An antibody Fv against a bacterial SnoaL-like protein

The target is a bacterial protein containing a SnoaL-like domain. The site considered here combines helical surface with neighboring loops.

Target sequence: MNMNADGETAVGVVREFWRLMGTNDFHAVAAVLAEDFVLDWPQSNERIRGARNFAVLNSEYPAHGPWTFAIGRLVGGEGQAVSDVSVTDGVQQARAISFFTVVHRKITRIVEFWPEPYAAPYDRSHLVERID

Starting antibody Fv: VH: EVQLVESGAEVKKPGSSVKVSCKASGGTSNYYFISWVRQAPGQGLEWMGRILVVYDDPRYAQKFQGRVTITADESTSTAYMELSSLRSEDTAVYYCARRDANSRRHALDYWGQGTTVTVSS VL: QSALTQPASVSGSLGQSVTISCTGTSSNIGPNGVVSWYQQHPGKAPNLMIYDSNRASGVSNRFSGSKSGNTASLTISGLQAEDEADYYCSSFTPRRGRVFGGGTKLTVL

Residues are numbered sequentially along each chain rather than by an antibody scheme, and binder residues are labeled VH or VL. All structures and effects on binding are computed, and none has been tested by experiment.

In the starting design, VH Tyr31 and VH Tyr55 lie against target His27, while VH Arg50 and VH Arg59 form salt bridges with target Glu60. VH Arg104 and the VL loops meet the target loop running from Tyr61 to Trp67. Each variant is made from the best design so far and compared with it.

Lysine in place of VH Arg104 is computed to be unfavorable. The arginine rests against target Asn24, Phe26 and Gly65 through Trp67, and hydrogen bonds to the target backbone at Asn58, Ser59 and Tyr61. The variant has no reliable modeled pose. Lysine keeps the charge but lacks the flat guanidinium group, suggesting that positive charge alone is insufficient here.

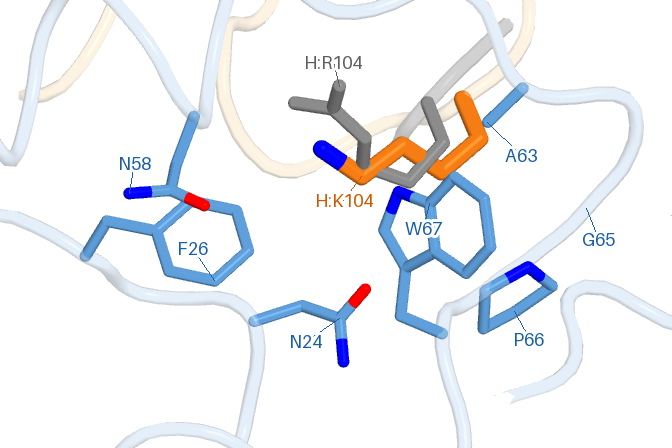
Lysine in place of VH Arg104 near target Asn24, Phe26 and Trp67, with the old side chain gray, the new one orange and target residues blue. Only one of the repeated predictions is pictured each time, with dashes for its possible hydrogen bonds; the text goes by what most predictions agree on, which may be fewer bonds.

Phenylalanine in place of VH Tyr31 is predicted to be advantageous and is carried forward. Removing the hydroxyl ends the hydrogen bonds to target Ser59 and the Ala55 backbone, but the ring now packs against those residues while staying on Asp25, Phe26 and His27. Nearby, VH Tyr55 gains contact with target Val56, and VH Asp56 loses a backbone hydrogen bond to target Arg52. Nonpolar packing seems to suit this spot better than a hydroxyl that must shed water to bind.

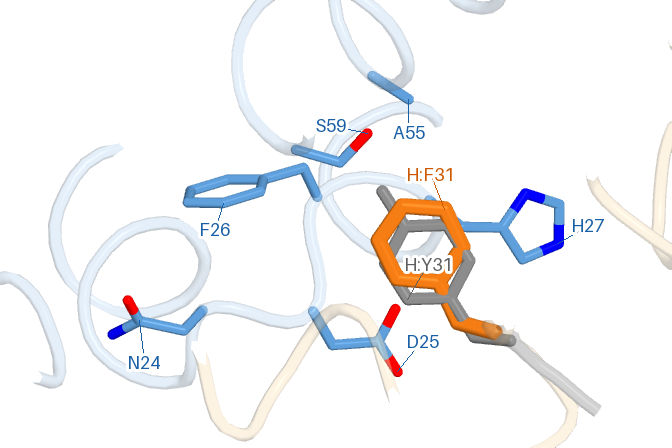
Phenylalanine in place of VH Tyr31, with target Phe26, His27, Ala55 and Ser59.

Glutamine in place of VH Arg50, together with methionine in place of VH Tyr55, scores far below the best design so far. The arginine pairs with target Glu60, and the tyrosine hydrogen bonds to target His27 while covering Arg52, Ala55 and Val56. The variant cannot be placed with confidence, and the lost charge, the lost ring or both could be responsible.

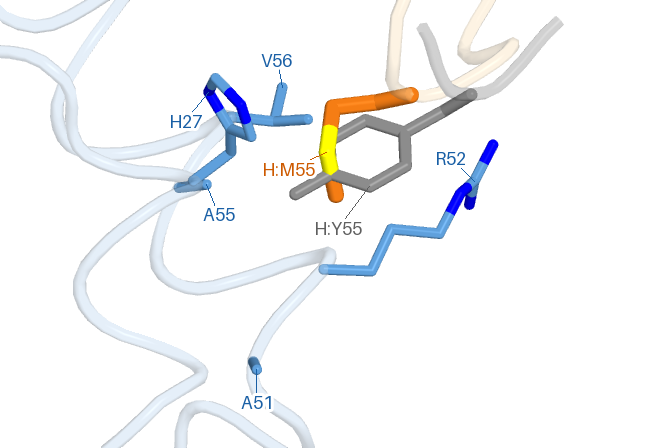
Methionine in place of VH Tyr55, with target His27, Arg52, Ala55 and Val56.

Lysine in place of VH Leu52 and isoleucine in place of VH Val54 are together predicted to destabilize the complex greatly. The original side chains make nonpolar contacts, at the start with target Val56 and His27 respectively. No dependable pose emerges. Burying a lysine charge beside a valine is a plausible cost, although the isoleucine may also contribute.

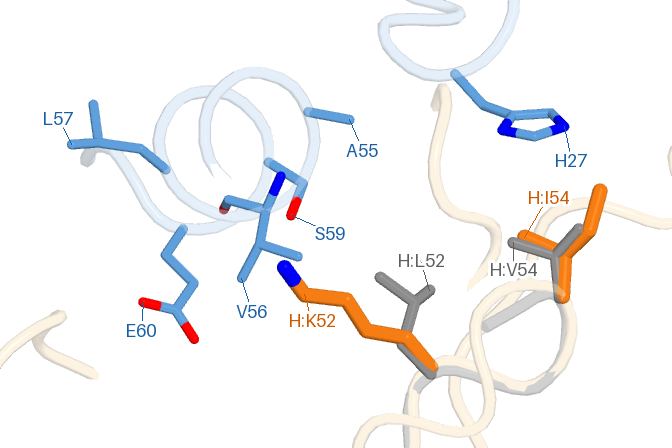
Lysine in place of VH Leu52 and isoleucine in place of VH Val54, laid onto the earlier design's pose near target His27, Val56 and Glu60.

With glutamine in place of VH Arg50 and phenylalanine in place of VH Arg59, the Fv is much less likely to bind, by the model. Both arginines form salt bridges with target Glu60, which neutral side chains cannot do. The new contacts are uncertain, but the result suggests that this carboxylate needs a positive partner.

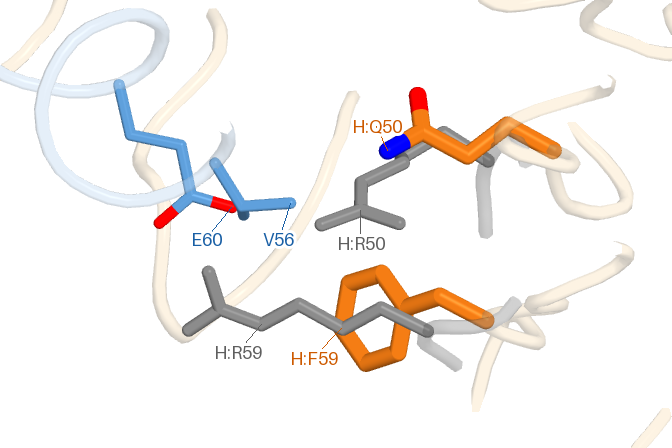
Glutamine in place of VH Arg50 and phenylalanine in place of VH Arg59, with target Val56 and Glu60.

Aspartate in place of VH Tyr55 is predicted to be severely damaging. Although the variant yields no trustworthy pose, this single replacement isolates the position. A short, charged side chain probably cannot reproduce the ring's coverage of target His27, Ala55 and Val56, even with target Arg52 nearby as a possible partner.

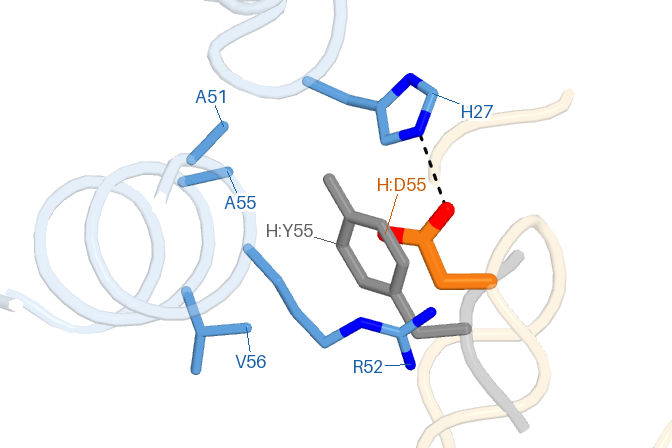
Aspartate in place of VH Tyr55, with target His27, Arg52, Ala55 and Val56.

Leucine in place of VH Ala101, combined with tyrosine in place of VL Asn54, scores below the best design so far. The alanine only grazes target Asn24 and Ser59, and the asparagine just reaches target His64. Larger side chains might crowd these margins, but without a reliable pose the cause remains open.

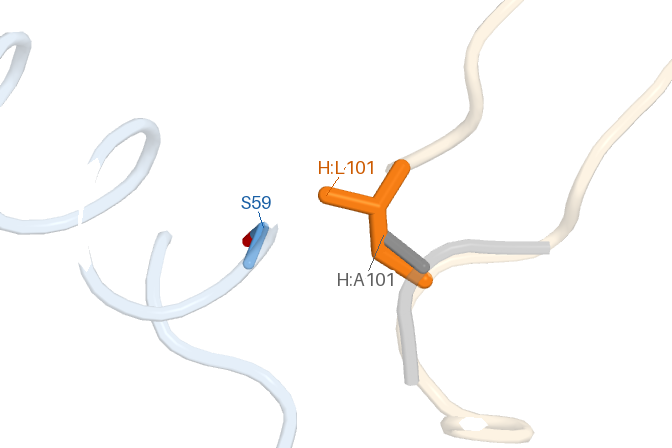
Leucine in place of VH Ala101, with target Ser59.

Leucine in place of VH Asn102 is predicted to be tolerated, with no clear gain, and is not kept. The asparagine lies against target Asn24 and Asp25, whereas leucine merely brushes Asn24 and Pro66. VH Arg104 gains contact with target Ala63 as VH Phe31 loses target Ala55, so small shifts may cancel out.

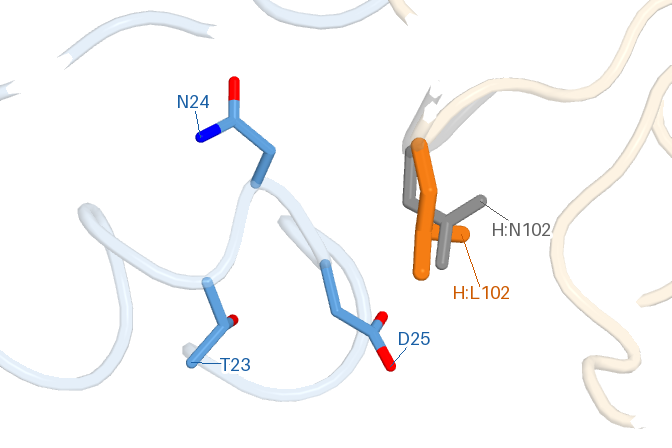
Leucine in place of VH Asn102, with target Thr23, Asn24 and Asp25.

Isoleucine in place of VH Phe33 scores about level with the best design so far, which stays unchanged. The ring's contact with target Ser59 disappears, and isoleucine finds no consistent partner, while VH Arg104 again picks up target Ala63. The lost contact appears to contribute little.

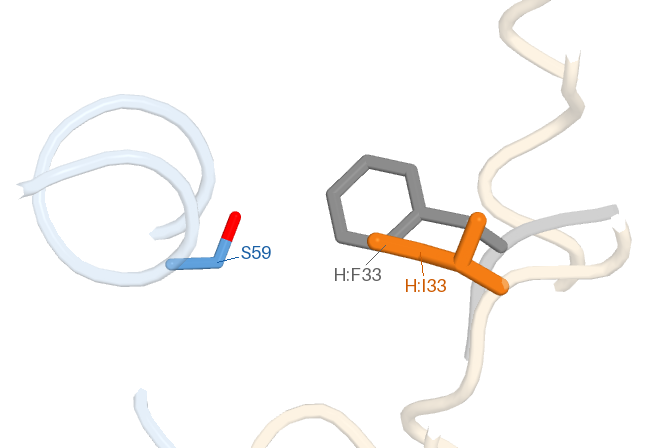
Isoleucine in place of VH Phe33, with target Ser59.

Leucine in place of VH Val54 and methionine in place of VH Arg104 are together computed to be highly favorable, and both are carried forward. Leucine keeps the contact with target His27. Methionine gives up the arginine's hydrogen bonds to the target backbone and lies along target Ala63, Gly65, Pro66 and Trp67. The salt bridges from VH Asp57 to target Arg52 and from VH Arg59 to target Glu60 also drop out. An uncharged chain may be easier to bury against the loop, or leucine may fit the histidine better, but this variant cannot separate the two.

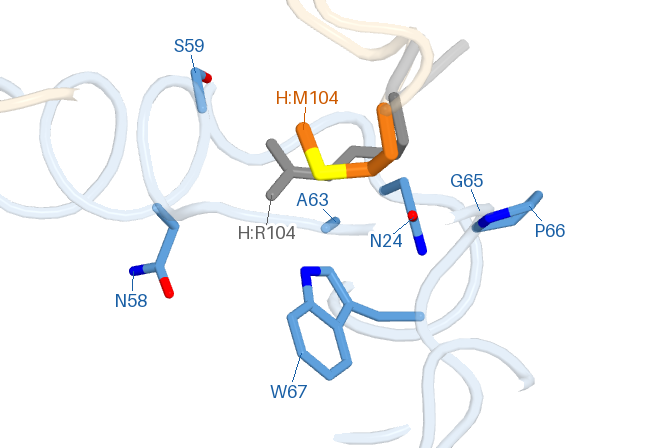
Methionine in place of VH Arg104, with target Ala63, Gly65, Pro66 and Trp67.

Lysine in place of VL Phe92 is predicted to destabilize the complex. Ring packing against target Glu60 gives way to a hydrogen bond with its backbone. VL Arg96 gains a salt bridge to that glutamate, while VL Pro94 loses contact with target Pro62. The new polar interactions apparently fail to repay the lost packing.

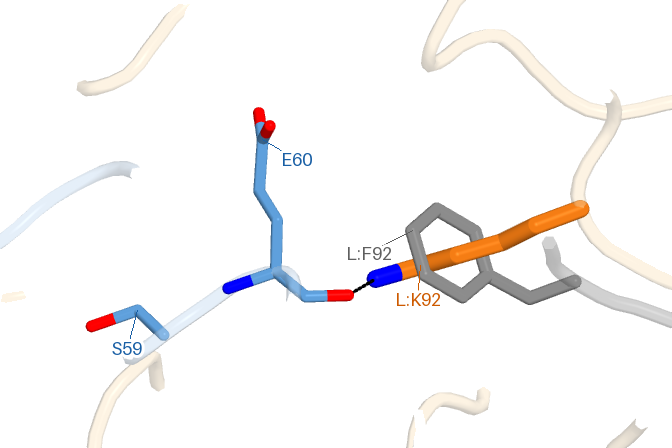
Lysine in place of VL Phe92, with target Ser59 and Glu60.

A variant with lysine in place of VH Asn102 and arginine in place of VH Met104 is less likely to bind, by the model. Lysine retains contact with target Asp25 but loses Asn24. Arginine recovers hydrogen bonds to the backbone of target Asn58 and Ser59. The cost of burying added charge may outweigh those bonds, though either replacement could be at fault.

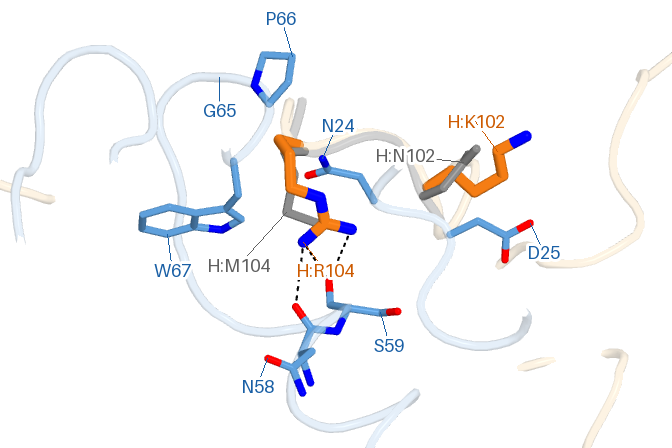
Lysine in place of VH Asn102 and arginine in place of VH Met104, with target Asn24, Asp25, Asn58 and Ser59.

Arginine in place of VH Met104, now with lysine in place of VH His106, is computed to be strongly unfavorable. The methionine lines the target loop, and the histidine touches target Glu60 and hydrogen bonds to the Tyr61 backbone. The variant's pose is unresolved. Since arginine gives a defined interface in other designs, exchanging the histidine, or placing positive charges so close together, may explain the size of the drop.

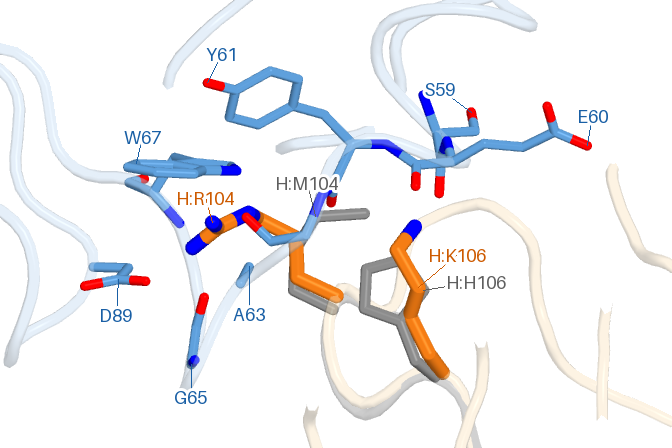
Arginine in place of VH Met104 and lysine in place of VH His106, laid onto the earlier design's pose near target Glu60, Tyr61 and Trp67.

Threonine in place of VH Ala101, paired with methionine in place of VL Pro94, is predicted to be damaging. Threonine settles against target Ser59, and methionine extends the proline's contact with target Pro62 to Glu60 and Tyr61. These added contacts do not explain the result, a reminder that touching more of the target need not help.

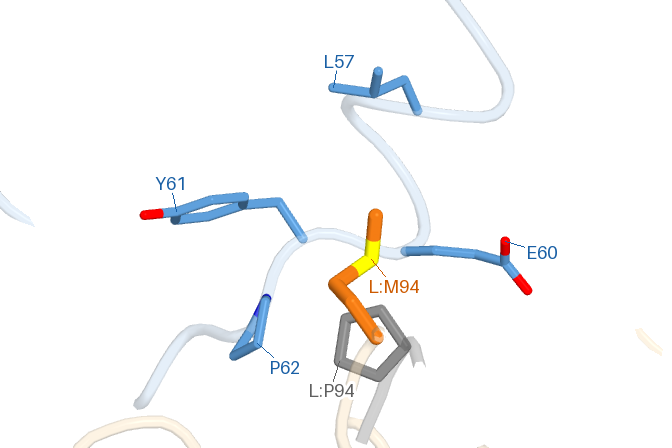
Methionine in place of VL Pro94, with target Glu60, Tyr61 and Pro62.

Glutamine in place of VH Met104, paired with leucine in place of VL Pro94, is predicted to stabilize the complex, and both are kept. Glutamine preserves the packing on target Ala63 and Gly65 through Trp67, and adds a hydrogen bond to target Asn24. Leucine spans target Glu60, Tyr61 and Pro62, while VH His106 shifts its packing from target Glu60 to Pro62. Methionine at VL position 94 reaches the same residues in an unfavorable variant, so reach alone is no explanation. The new hydrogen bond, leucine's shape or both may account for the gain.

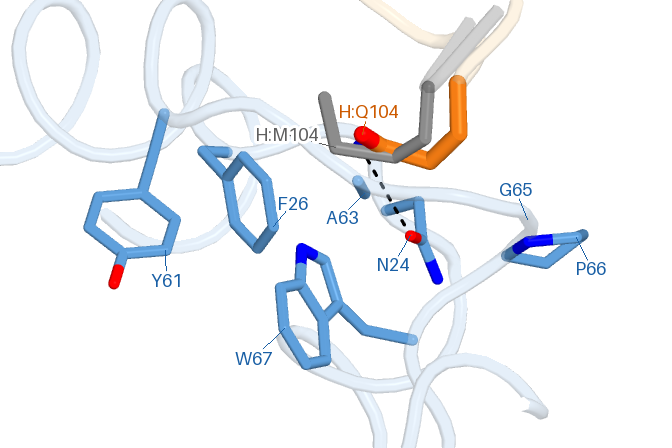
Glutamine in place of VH Met104, with target Asn24, Ala63, Pro66 and Trp67.

This variant is the best overall. It carries VH Phe31, VH Leu54, VH Gln104 and VL Leu94, scores far above the start, and has a confidently modeled interface.

Final design: VH: EVQLVESGAEVKKPGSSVKVSCKASGGTSNFYFISWVRQAPGQGLEWMGRILVLYDDPRYAQKFQGRVTITADESTSTAYMELSSLRSEDTAVYYCARRDANSQRHALDYWGQGTTVTVSS VL: QSALTQPASVSGSLGQSVTISCTGTSSNIGPNGVVSWYQQHPGKAPNLMIYDSNRASGVSNRFSGSKSGNTASLTISGLQAEDEADYYCSSFTLRRGRVFGGGTKLTVL

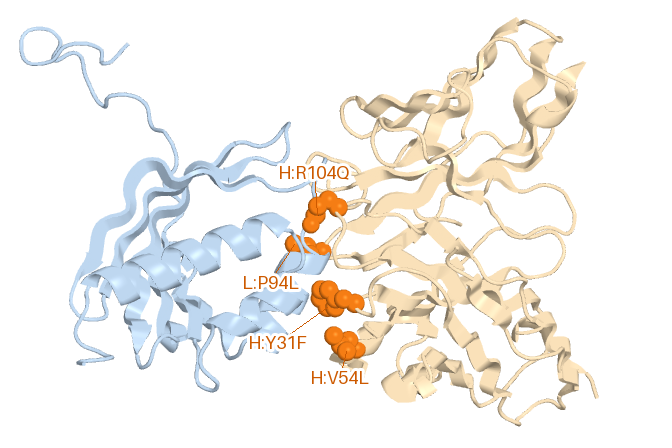
The whole final complex, with the target pale blue, the binder pale orange and side chains that differ from the start as orange spheres.

Around target His27, Ala55 and Val56, the predictions favor aromatic and nonpolar side chains. The clearest evidence is for tyrosine at VH 55 and phenylalanine at VH 31, with leucines at VH 52 and 54 supported only by paired replacements. At target Glu60, they favor a positive partner, VH Arg50, alongside the ring of VL Phe92. Along the target loop from Tyr61 to Trp67, the favored combination is a long, neutral side chain such as glutamine at VH 104, histidine at VH 106 and leucine at VL 94. VH positions 33 and 102 each tolerate an aliphatic replacement.

The predictions argue against exchanging interface rings for charged side chains or removing the positive partners of target Glu60. More tentatively, they disfavor enlarging VH Ala101 and placing lysine at VH 52 or 106. Overall, they favor close, mostly uncharged packing, with charge where it has an opposite partner, as VH Arg50 has in target Glu60 and VH Asp57 has in target Arg52.